Interviewer: How does a protein grip a site that crowds acidic side chains beside greasy and aromatic ones? That is the problem on this ArsR/SmtB family metalloregulator, a transcription factor from Pseudonocardiaceae. Our binder is a nanobody, and numbering is sequential along each chain.

The target: MRSDDAISAAGLFKALADPVRVQLVALVRQAPAGEACFCDLADEFDMPQSSLSHHLKILVTAGVLSRERRGTWSWYRIEPGPLETLESLLQPGGPFREHPEDMARRGRCD

The starting nanobody: DVQLVESGGGLVQAGGSLRLSCAASGFTVSDYKMYWGRQAPGKGREWVSGISRLRGRTAYASSVKGRFTISRDNAKNTLYLQMNNLKPEDTALYYCVKNDDPSGSIHKLPEVGAYWGQGTQVTVSS

Designer: The structures are computed, and each change in binding reflects a model's assessment of the interface, not a measurement. Initially, the nanobody's CDR1 and CDR2 loops meet the target's acidic Asp40, Asp43 and Glu44, while CDR3 reaches its Asp43, Trp73 and Trp75.

Interviewer: Which way does predicted binding move with arginine 57 to valine in CDR2, plus serine 105 to isoleucine in CDR3?

Designer: It stays flat, so neither is kept. Val57 rests on the target's Glu44 but loses arginine's backbone hydrogen bonds to Asp43 and Phe45. Position 105 only grazes the target either way. The nanobody's Ser103 gains a backbone hydrogen bond to Trp73, perhaps compensating.

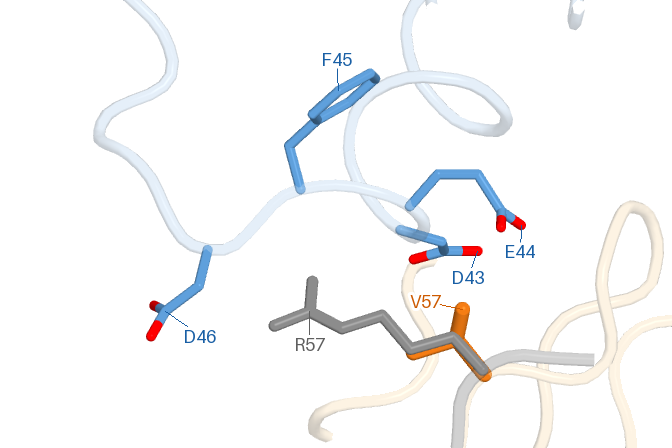
Arginine 57 to valine beside target residues Asp43 to Asp46, with the old side chain gray, the new one orange and the target blue. Each close-up shows one of several predicted models, with close polar atoms joined by dashes; a bond that most other predictions lack is treated as absent in the text.

Interviewer: Is the interaction likely to be reinforced by leucine 54 to methionine, in CDR2?

Designer: No, likely undermined. Leu54 lies against the target's Ala31, Asp40 and Glu44. The methionine variant has no reliable placement, so contacts cannot explain the loss. Leucine stays.

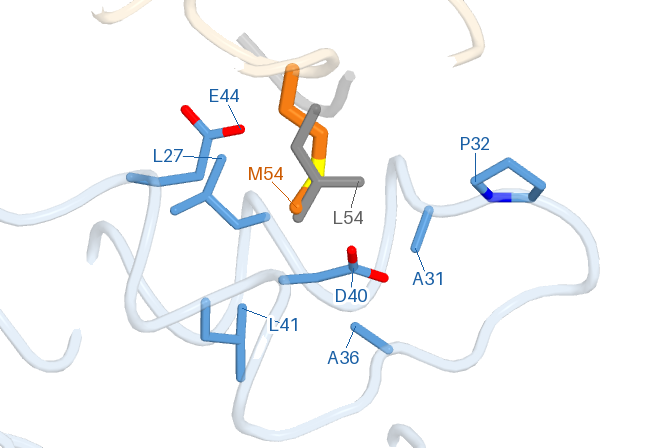
Leucine 54 to methionine near the target's Ala31, Asp40 and Glu44.

Interviewer: Does arginine 55 to threonine, next door, make a better predicted binder?

Designer: It does, and this becomes the working design. Arg55 touches the target's Leu27 and forms a salt bridge with Glu44. Thr55 gives those up but still packs against Glu44 and hydrogen-bonds to it. A compact polar group may fit better here.

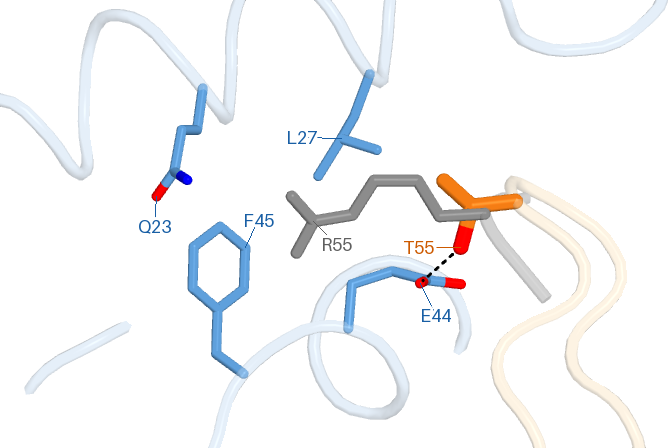
Arginine 55 to threonine near the target's Leu27 and Glu44.

Interviewer: Is leucine 54 to phenylalanine, with threonine 55 to serine, predicted to improve on that?

Designer: No, it is a large step backward, with no dependable binding geometry. A rigid ring may crowd the spot leucine fills beside the target's Asp40 and Glu44, but the two replacements share the blame.

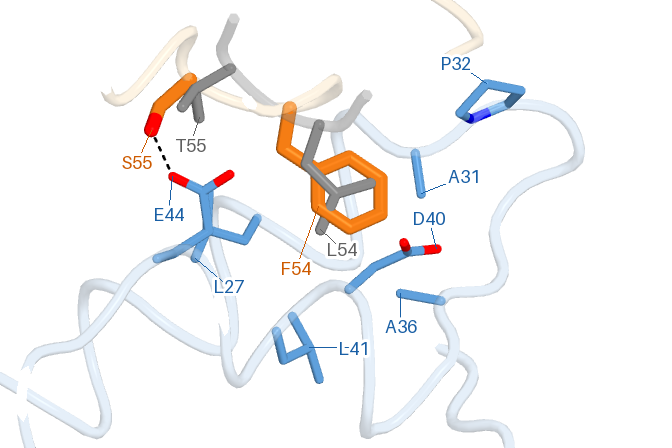
Leucine 54 to phenylalanine and threonine 55 to serine near the target's Asp40 and Glu44.

Interviewer: Would histidine 107 to arginine, in CDR3, help or hurt?

Designer: Help, by prediction, so it joins the working design. His107 has no lasting contact. Arg107 hydrogen-bonds to the target's backbone at Asp43 and Phe45 and forms a salt bridge with Asp46. Its long, positive side chain seems suited to backbone oxygens beside an acid.

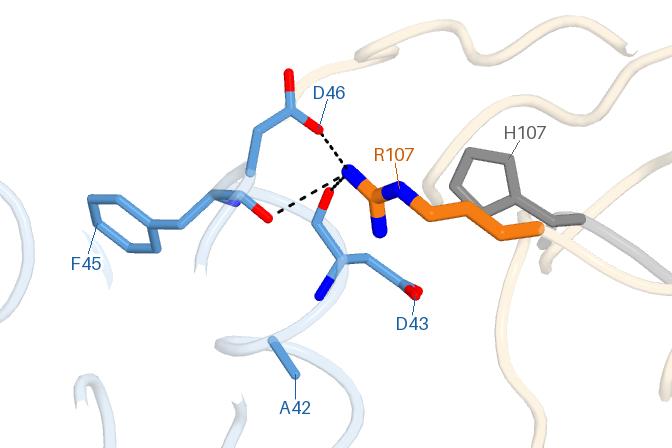
Histidine 107 to arginine near the target's Asp43, Phe45 and Asp46.

Interviewer: Is the binder improved by serine 52 to methionine, in CDR2?

Designer: It appears not; predicted binding worsens sharply. Ser52 nestles against the target's Asp43 and hydrogen-bonds to Glu44. Methionine is larger and lacks the hydroxyl, and the model cannot settle on a complex.

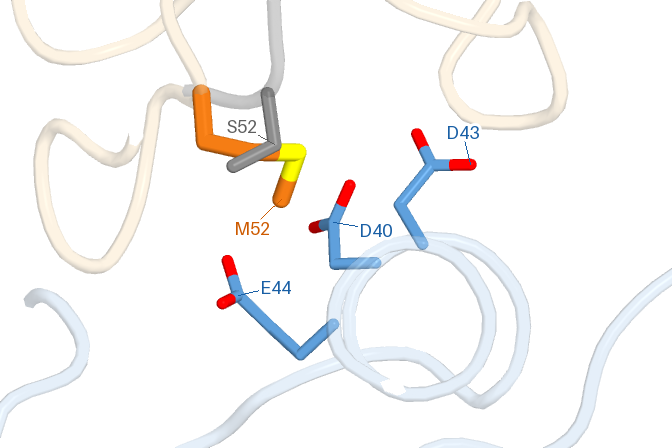
Serine 52 to methionine near the target's Asp43 and Glu44.

Interviewer: Where does modelled binding go with threonine 55 to lysine?

Designer: Downward. Lys55 reaches the target's Leu27, but hydrogen-bonds to Glu44 only through backbone. The nanobody's Arg107 also loses its bond to Phe45, and gains elsewhere apparently fall short.

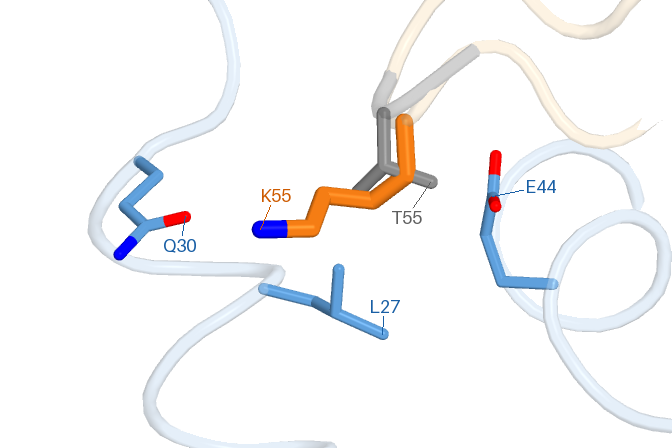
Threonine 55 to lysine near the target's Leu27 and Glu44.

Interviewer: Is serine 52 to arginine likely to strengthen the interaction?

Designer: No, it likely weakens it greatly, and no convincing arrangement emerges. Positive charge looks attractive beside the target's Asp43 and Glu44, but with methionine also failing, I infer there is little room.

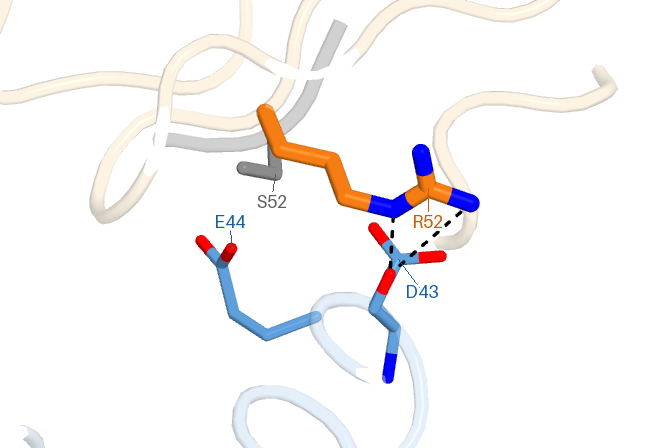
Serine 52 to arginine near the target's Asp43 and Glu44.

Interviewer: Do leucine 54 to lysine and, in CDR3, serine 103 to tryptophan make a better binder?

Designer: No, a far worse one in prediction. Leu54 packs against the target's Asp40 and Glu44, and Ser103 against Trp73. The variant's placement is uncertain, so the added charge, the added bulk or both could be responsible.

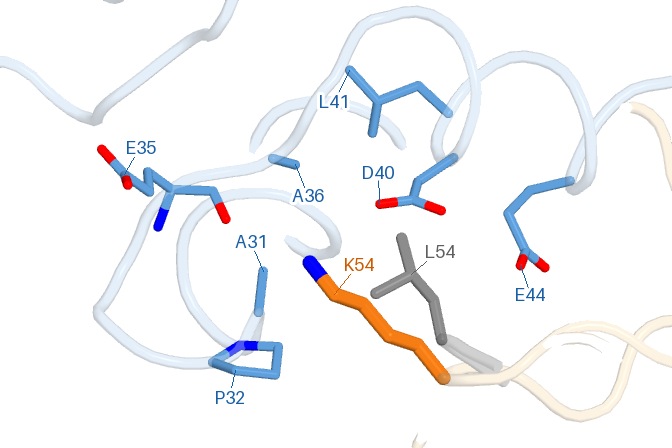
Leucine 54 to lysine, laid onto the earlier design's pose, near the target's Asp40 and Glu44.

Interviewer: Is proline 102 to alanine, in CDR3, a predicted improvement?

Designer: No, roughly equal, so proline stays. Both merely brush the target's Cys39 and Asp40, suggesting that the ring contributes little.

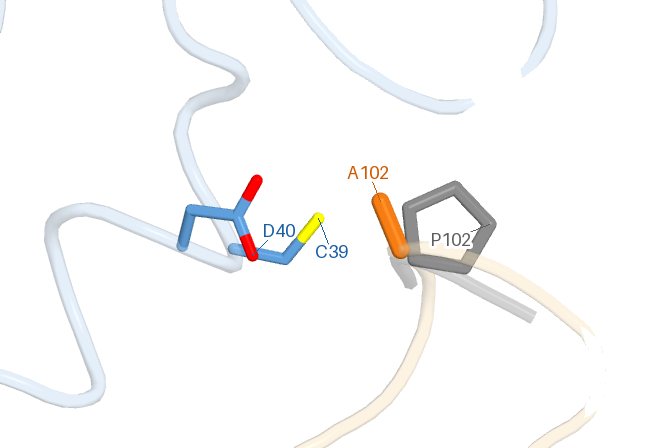
Proline 102 to alanine near the target's Cys39 and Asp40.

Interviewer: Would reversing the earlier replacement, threonine 55 to arginine, help or hurt?

Designer: It is predicted to hurt. Arg55 regains the target's Leu27 but, like lysine, keeps only a backbone hydrogen bond to Glu44. Threonine's hydroxyl seems more useful than a long positive chain.

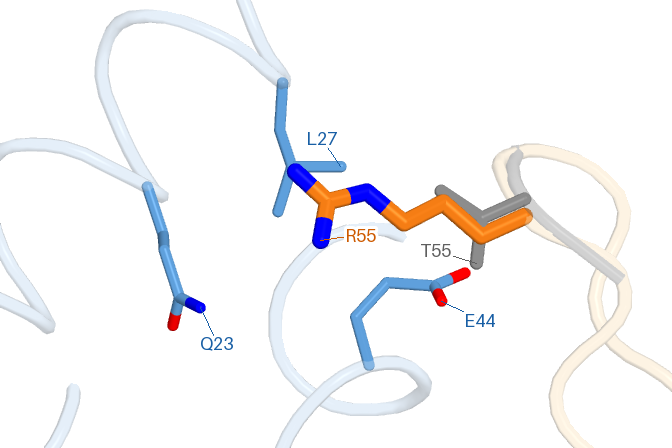
Threonine 55 to arginine near the target's Leu27 and Glu44.

Interviewer: Is the design improved by threonine 55 to serine with arginine 107 to tyrosine?

Designer: Apparently not; modelled binding declines. Ser55 still hydrogen-bonds to the target's Glu44 but no longer packs there. Tyr107 holds Asp43 while losing the Phe45 bond and Asp46 salt bridge. Either change could matter.

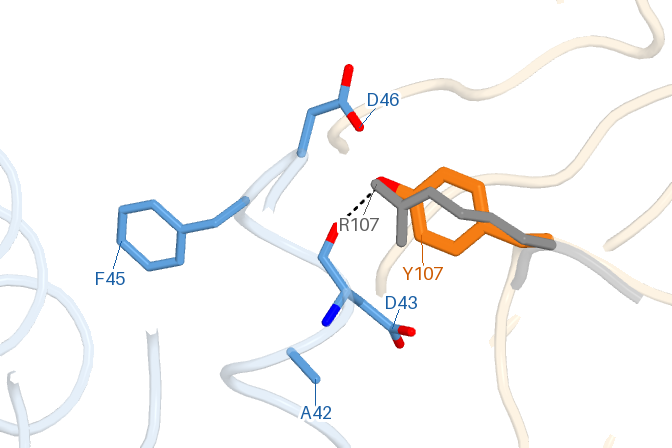
Arginine 107 to tyrosine near the target's Asp43, Phe45 and Asp46.

Interviewer: Which direction does predicted binding take with serine 103 to alanine?

Designer: Neither; it holds level, and serine stays. Both sit against the target's Trp73, so the hydroxyl looks dispensable.

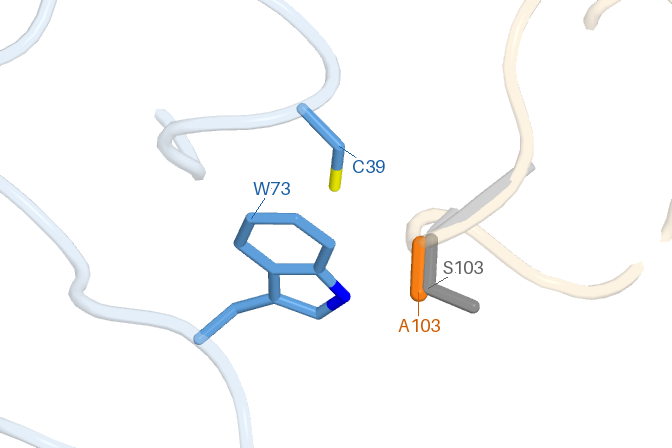
Serine 103 to alanine near the target's Cys39 and Trp73.

Interviewer: Is the interaction likely reinforced by leucine 54 to methionine together with serine 103 to tyrosine?

Designer: Yes, likely reinforced, and both enter the working design. Met54 adds the target's Leu27 and Leu41 to leucine's contacts with Asp40 and Glu44. Tyr103 keeps Trp73 and adds Cys37 and Cys39. Both plausibly cover more nonpolar surface, but methionine alone fared worse in the starting design, so I cannot credit either separately.

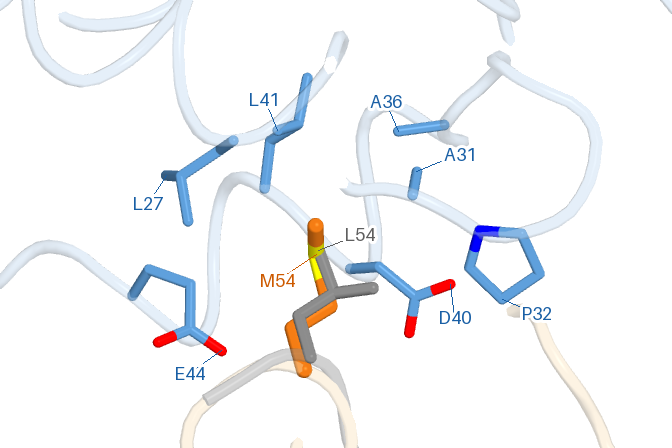
Leucine 54 to methionine near the target's Leu27, Asp40, Leu41 and Glu44.

Interviewer: Do serine 105 to glutamine and arginine 107 to tryptophan give a better binder?

Designer: No, a worse one in the model. Gln105 only skims the target, as serine does. Trp107 makes glancing contact, losing the Asp46 salt bridge and arginine's backbone bonds, which by now include the target's Ala42. That is the likelier cause.

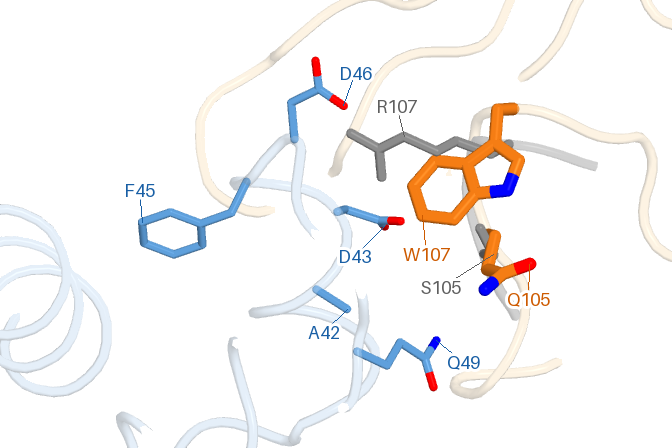
Serine 105 to glutamine and arginine 107 to tryptophan near the target's Asp43, Asp46 and Gln49.

Interviewer: Is arginine 107 to serine, alone, predicted to beat the working design?

Designer: No, it is a step backward. Ser107 makes no steady contact, presumably being too short. The nanobody's Arg57 picks up the target's Asp43 backbone but lets go of Glu44's. This isolates the value of Arg107.

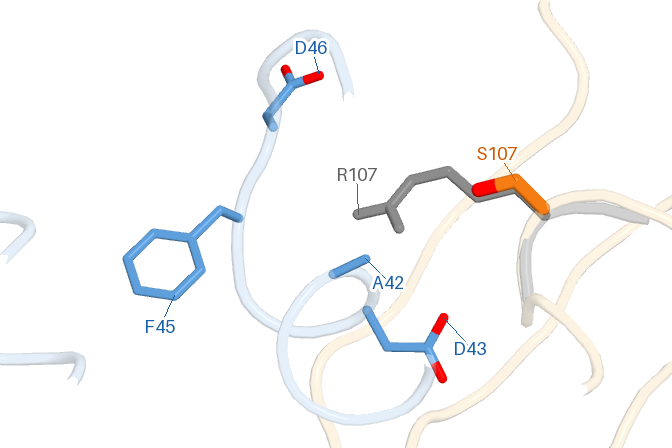
Arginine 107 to serine near the target's Ala42, Asp43, Phe45 and Asp46.

Interviewer: Would proline 102 to methionine help or hurt?

Designer: Neither, really, in prediction. Met102 reaches the target's Trp75, whereas proline just grazes Cys39 and Asp40, but the new contact brings no evident benefit. Proline stays.

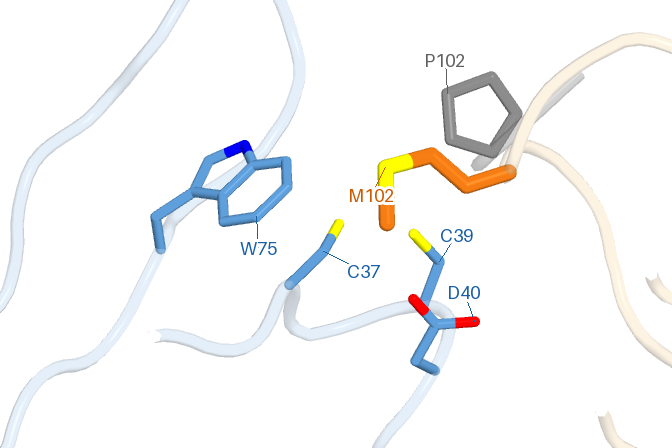
Proline 102 to methionine near the target's Cys39, Asp40 and Trp75.

Interviewer: Which design comes out best overall?

Designer: The one carrying Met54, Thr55, Tyr103 and Arg107. It is predicted to bind far better than the start, with moderate confidence in the interface.

Its sequence: DVQLVESGGGLVQAGGSLRLSCAASGFTVSDYKMYWGRQAPGKGREWVSGISRMTGRTAYASSVKGRFTISRDNAKNTLYLQMNNLKPEDTALYYCVKNDDPYGSIRKLPEVGAYWGQGTQVTVSS

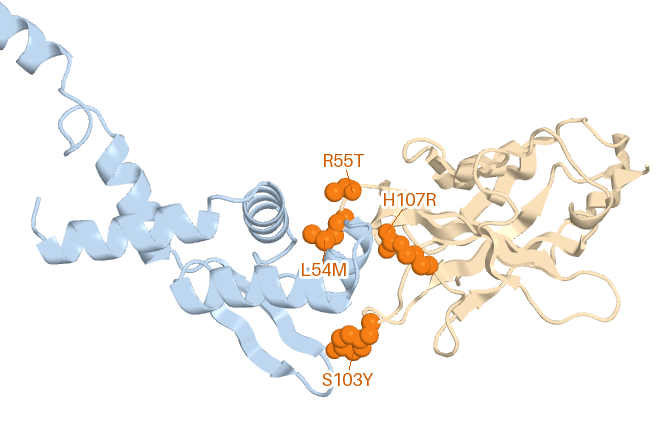
The whole final complex, with the target pale blue, the nanobody pale orange and side chains that differ from the start as orange spheres.

Interviewer: So what does this target want from a binder?

Designer: The predictions favor positive charge in particular places. The nanobody's Arg107 engages the target's Asp46 and nearby backbone. Its Lys33 and Arg53 pair with Asp40, and Lys33 also with Asp43, though neither is varied here.

Around the target's Glu44, they favor small hydroxyl-bearing residues, Ser52 and Thr55. On either side, Met54 and Tyr103 work as a pair, supplying a flexible nonpolar chain for the target's leucines and a ring for its cysteines and Trp73. Nanobody position 102 looks tolerant, as do 57 and 105, though those are changed only in combinations.

Avoid bulk at 52, long positive chains at 55 and giving up arginine at 107, and be wary of phenylalanine or lysine at 54. Even on this acidic surface, the predictions favor added charge only where the side chain fits.